The target is a bacterial VRR-NUC domain-containing protein.

Target sequence: MSRNRDKGTAWETAIVGYLRTAGATQTERRALAGNLDRGDIAGIPGLVIEAKNEKTITLSAYVTEAEQERVNDGARIGLAWVKRRGKTSPGDAYVVMTGDNLIRLLADAGYIQSEAARG

Starting binder: NPIVRALNRLKVSLSRLASRLSDRVERLGRESGDEELASRIVDRIEAINDRAVEAIDRIIQRIERALQ

Folding the sequences together gives this model.
Amino acid sequence: MSRNRDKGTAWETAIVGYLRTAGATQTERRALAGNLDRGDIAGIPGLVIEAKNEKTITLSAYVTEAEQERVNDGARIGLAWVKRRGKTSPGDAYVVMTGDNLIRLLADAGYIQSEAARG
Amino acid sequence: NPIVRALNRLKVSLSRLASRLSDRVERLGRESGDEELASRIVDRIEAINDRAVEAIDRIIQRIERALQ
């Protein structure tokens, strides 16, 4: 139990540093409290990030947890940032989300237009 | 704070270095047929990086608390 939390703590900390360096300067590790989990990383409005550093990667469980945490937080985007073995940089890691989350990101970034915007 | 920014960049740089070193070790393992040894060395590299990143983070937290 505590050994797995130590690995997760290092991964969360790496993600925070990566995000801060990329410009998200208010990023921090979220304090663990209550039953309504809102992700492991805080400080980016509208985004819920679950950090995963487990020996076995279970994509279905990860996206289900991230989506539930998105709903709990009222966020627009929910994702899991998943540690790869042998890839210590968060920039080389997996990021897993549902297709609906990807569509929202693509529309927000201007790669696609939502049907509501065409009217 | 410029010191906190530098420490965050250091965490990023160390993690990138660890990843590049792990890639090289894996390539050498494939070329030499010593893939099991290469895998163990990669595990060690990751453990060292984890410890370094956590240590740097503790320093950052102390600085940020002192600035509040």

All structures and binding outcomes here are computed predictions, with no affinity measurements behind them.

## Design 1

V4I+N49L+E54A was predicted to weaken binding relative to the starting binder. These substitutions made both helices more hydrophobic, but neither sequence could be placed reliably on the target, so no contacts explained the decline. The starting binder remained the parent.

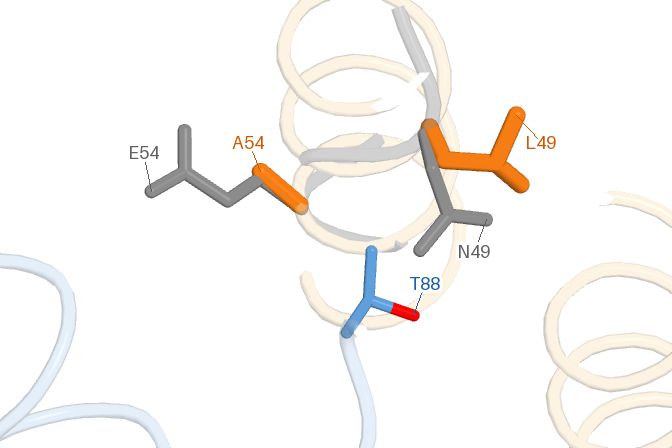
E54A and N49L near target T88, with the old binder laid onto the new pose; old side chains are gray, new ones orange and target residues blue. These views use one predicted model apiece and draw its polar contacts as dashes; the discussion ignores those that don't recur across predictions.

## Design 2

P2R+K11Q+D57Y was predicted to strengthen binding greatly, and became the parent. A defined pose emerged, in which Y57 on helix 2 packed against target T13 and R29 and hydrogen-bonded to the R29 backbone. On helix 1, Q11 only grazed the target and R2 made no lasting contact. The tyrosine, offering both a ring and a hydroxyl, was the likeliest contributor, though it was not tested alone.

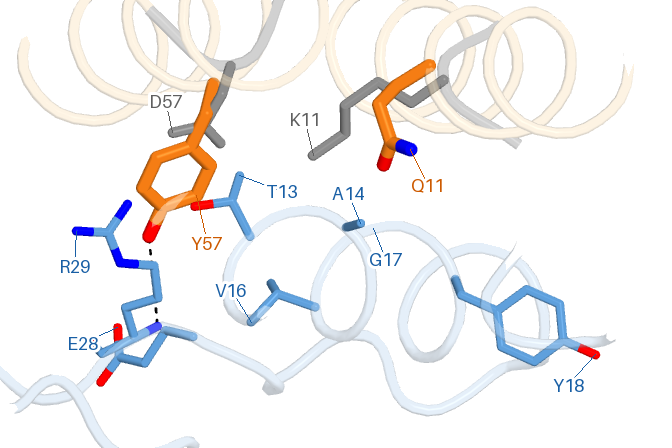
D57Y and K11Q beside target T13, A14 and R29.

## Design 3

N8I+E64Q was predicted to be deleterious and was dropped. I8 kept the asparagine's packing against target R20 and added target G17, but uncharged Q64 lost the glutamate's salt bridge to that arginine. Extra packing apparently could not make up for this and for losses at binder S19 and V53.

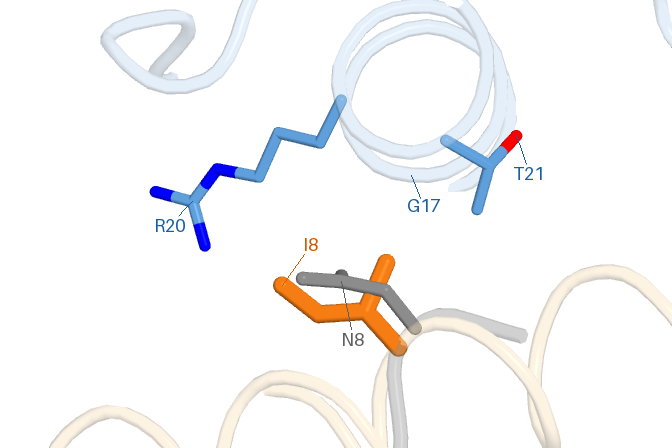
N8I beside target G17 and R20.

## Design 4

The parent also survived S15N+D43W+E54L, which was predicted to be severely damaging. E54 had hydrogen-bonded to target T13 and the A10 backbone and paired with target R29; leucine could only pack. W43 gave up the aspartate's salt bridge to target R85, while N15 kept its hold on target T88. Removing two carboxylates from a basic surface was the probable cost.

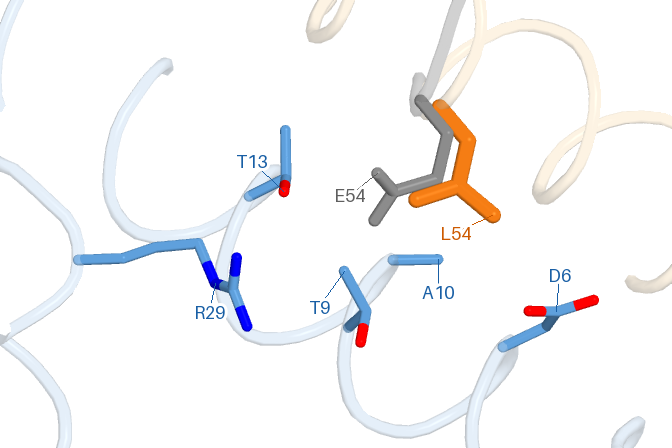
E54L among target A10, T13 and R29.

## Design 5

S39K+E46R was predicted to weaken binding sharply and was discarded. On helix 2, S39 had hydrogen-bonded to target R85, and E46 had paired with target K83 and bonded to the G86 backbone. The variant had no reliable pose, plausibly because two new positive charges faced an already positive loop.

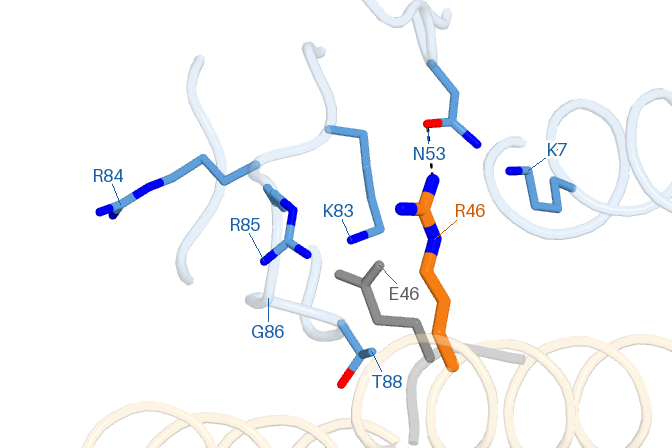
E46R near target K83, R85 and G86.

## Design 6

S19D+S22L was predicted to be advantageous and became the parent. D19 gave up the serine's bond to the target G86 backbone but hydrogen-bonded to the backbones of target T88 and S89 and to the T88 side chain. L22 packed on target G86, as serine had. A carboxylate suits exposed backbone amides, which may have outweighed the nearby negative charge of target D92, but the two substitutions were not separated.

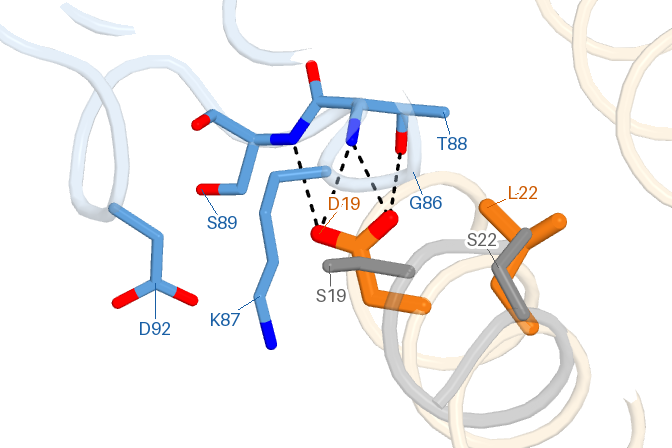
S19D and S22L along the target loop from G86 to S89.

## Design 7

A large loss of binding was predicted for Q11H+S15T+E26Y, so the parent stayed. H11 packed on target A14 and G17 but lost the glutamine's hydrogen bond to the A14 backbone. T15 kept a backbone bond to target T88 without the serine's packing, and Y26 settled against target G86, which glutamate had only brushed. These modest shifts did not clearly explain so large a drop.

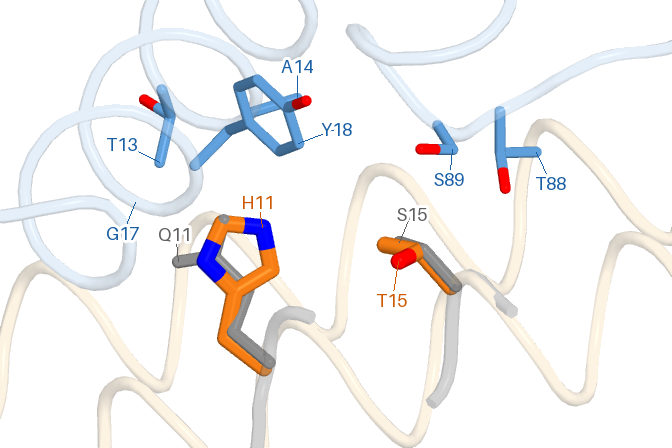
Q11H and S15T near target A14, G17 and T88.

## Design 8

V4R+L22F+E64D was predicted to be strongly deleterious and was set aside. No dependable pose remained, so any explanation is tentative. R4 put positive charge near target R20, the shorter D64 may have fallen short of its salt bridge to that arginine, and F22 may have been too bulky where leucine had lain against target G86.

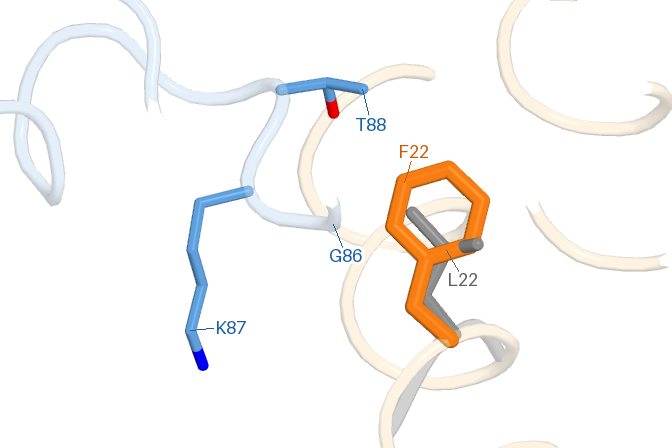
L22F beside target G86, K87 and T88.

## Design 9

Q11K+D19S+Y57D, which restored three starting residues, was predicted to weaken binding greatly and was not kept. K11 bonded to the backbone of target T13 instead of A14, and S19 still hydrogen-bonded to the target loop. D57 touched target T13 but lost the tyrosine's contacts with target R29, and binder E54 lost its salt bridge there too. This suggested that the ring helps seat helix 2.

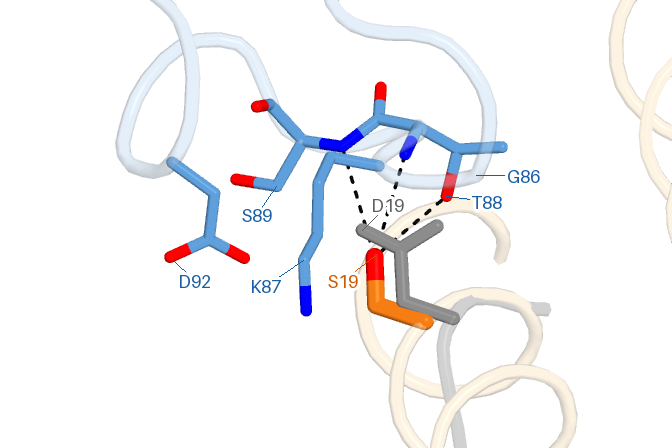
D19S beside target T88 and S89.

## Design 10

D23E+E46K+E54T was predicted to be highly damaging, leaving the parent in place. The three original acids had paired with target K87, K83 and R29, respectively. One was lengthened, one reversed in charge and one neutralized, and the binder no longer had a trustworthy pose. Lost charge complementarity was the likely cause.

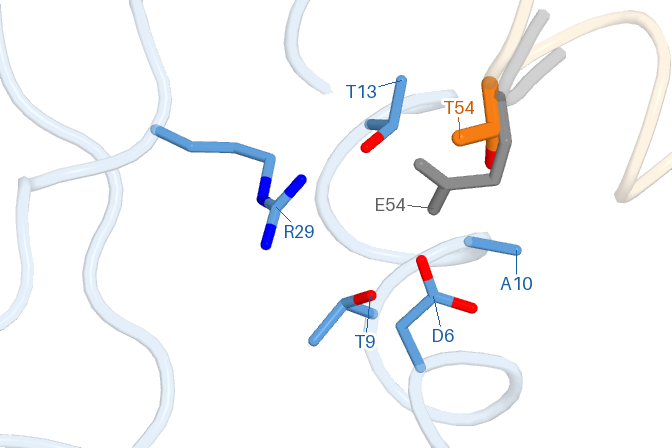
E54T near target A10, T13 and R29.

## Design 11

R5E+L37R+I60V was predicted to be beneficial and was carried forward as the parent. Positions 5 and 37 made no persistent target contact before or after, and V60 only skimmed target R20, as isoleucine had. Elsewhere, binder V12 gained packing on target Y18, and binder E54 on target T13. The benefit may have been indirect, since the substituted residues' own contacts did not account for it.

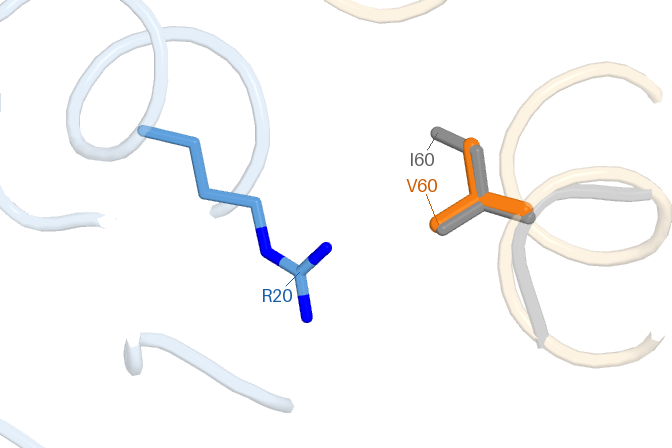
I60V near target R20.

## Design 12

S15T+L22Q+E54Y was predicted to weaken binding substantially and was rejected. Y54 packed only on target T9, giving up the glutamate's hydrogen bonds and its salt bridge to target R29. T15 lost the backbone bond to target T88, although Q22 gained a hydrogen bond to that residue. As with leucine, a neutral side chain seemed a poor replacement for E54.

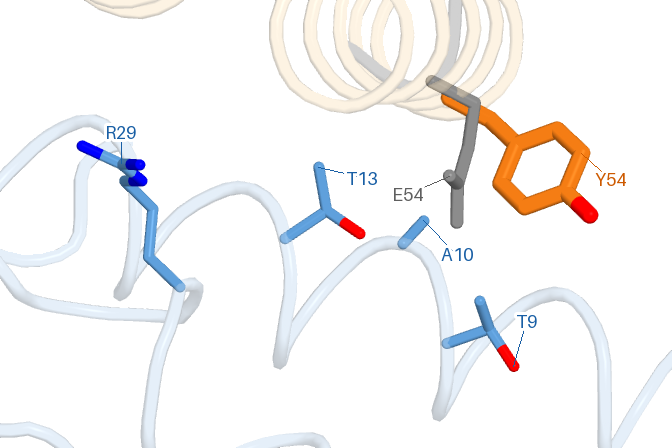
E54Y beside target T9, T13 and R29.

## Design 13

The parent held against S15Y+R16S, predicted to be markedly deleterious. Y15 reached target A14, S89 and P90 but lost the serine's backbone bond to target T88, while S16 gave up the arginine's faint contacts. Binder Q11 and V12 also lost contacts, suggesting that the large ring displaced helix 1.

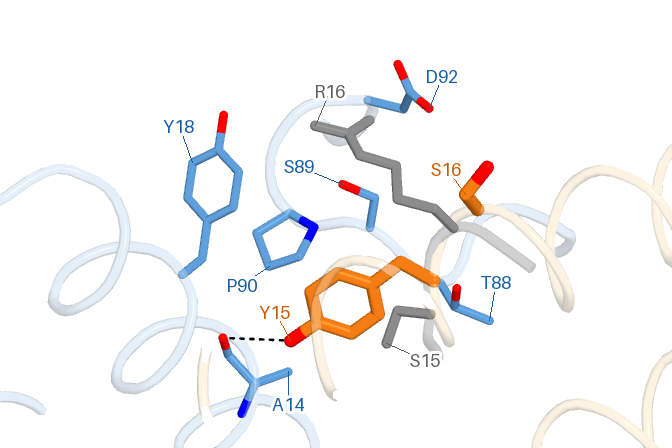
S15Y and R16S near target A14, T88 and P90.

## Design 14

D19Y+D43N+V60L was predicted to be very damaging and went no further. The pose became uncertain. Tyrosine probably could not reproduce the compact hydrogen-bond network of D19 at target T88 and S89, and N43 lacked the charge that had paired with target R85. Position 60 had contributed little direct contact.

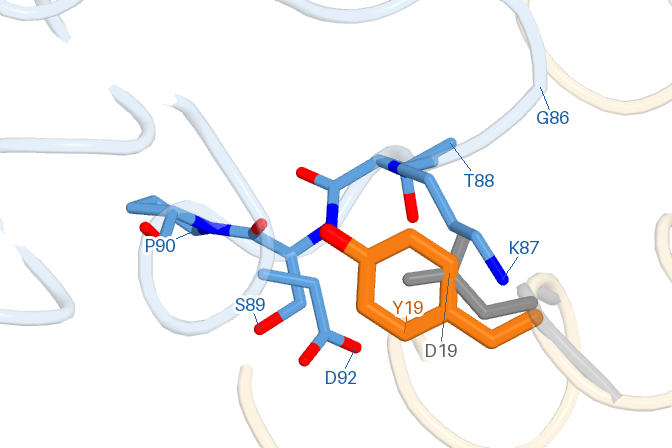
D19Y near target T88 and S89, with the variant laid onto the parent's pose.

## Design 15

For V12L+Y57K, the prediction was much weaker binding, and the parent was retained. L12 packed on target Y18 and T21 just as valine had. K57 still touched target T13, but replaced the tyrosine's packing and hydrogen bond at target R29 with a close approach of like charges, making it the stronger suspect.

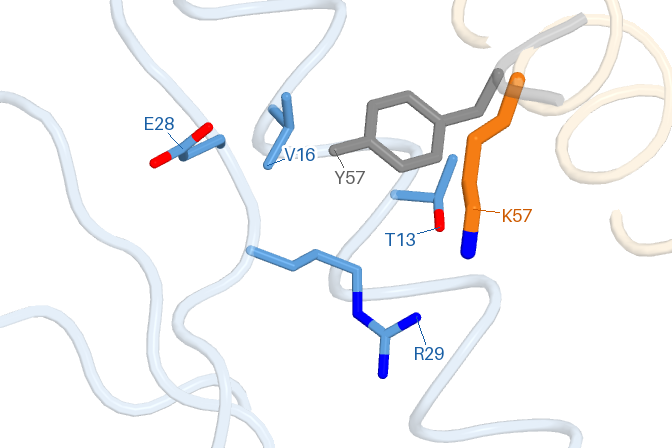
Y57K beside target T13 and R29.

## Design 16

D19N+Y57W was predicted to weaken binding and was not adopted. N19 hydrogen-bonded to target D92, relieving the like-charge pairing, but lost the bond to the target S89 backbone. W57 spread onto target V16 and R20 yet lost the bond to the R29 backbone. Broader packing apparently did not compensate for the missing hydrogen bonds.

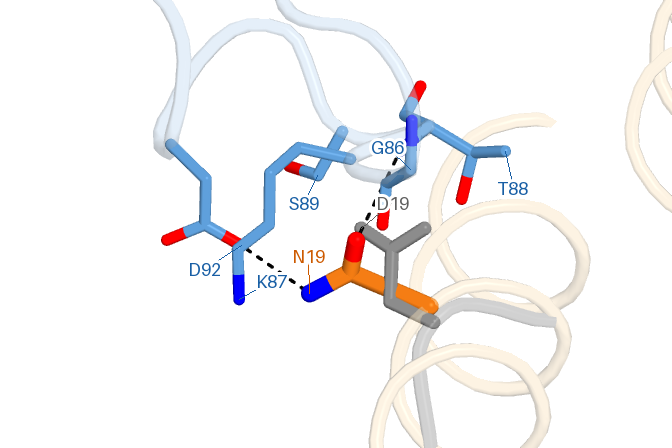
D19N near target T88, S89 and D92.

## What the predictions favor

Design 11 was the best overall, carrying P2R+R5E+K11Q+S19D+S22L+L37R+D57Y+I60V. It had a confidently modelled interface and was predicted to bind far better than the starting binder.

Final binder: NRIVEALNRLQVSLSRLADRLLDRVERLGRESGDEERASRIVDRIEAINDRAVEAIYRIVQRIERALQ

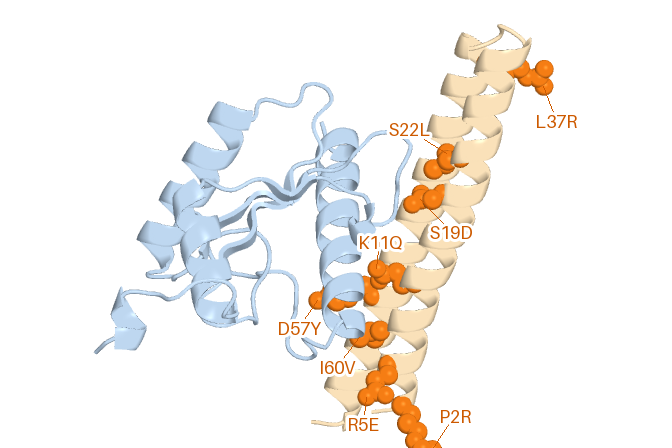
The final complex, with the target pale blue, the binder pale orange and side chains that differ from the start shown as orange spheres.

Substitutions always came in groups, so single-position preferences are inferences. The predictions favor acids facing the target's basic residues: binder D23 at K87, D43 at R85, E46 at K83, E54 at R29 and E64 at R20. They favor tyrosine at binder position 57, packing on target T13 and R29 while bonding to the R29 backbone.

Along target residues 85 to 89, they favor small hydrogen-bonding residues in binder S15, D19 and S39, with L22 against target G86. Binder Q11, V12 and V53 complete the interface along the target helix from T13 to T21.

The predictions argue against positive charges facing target R29 or the K83 to K87 loop, against bulky rings at binder positions 15, 19 and 22, and against trading a salt bridge or backbone hydrogen bond for more packing.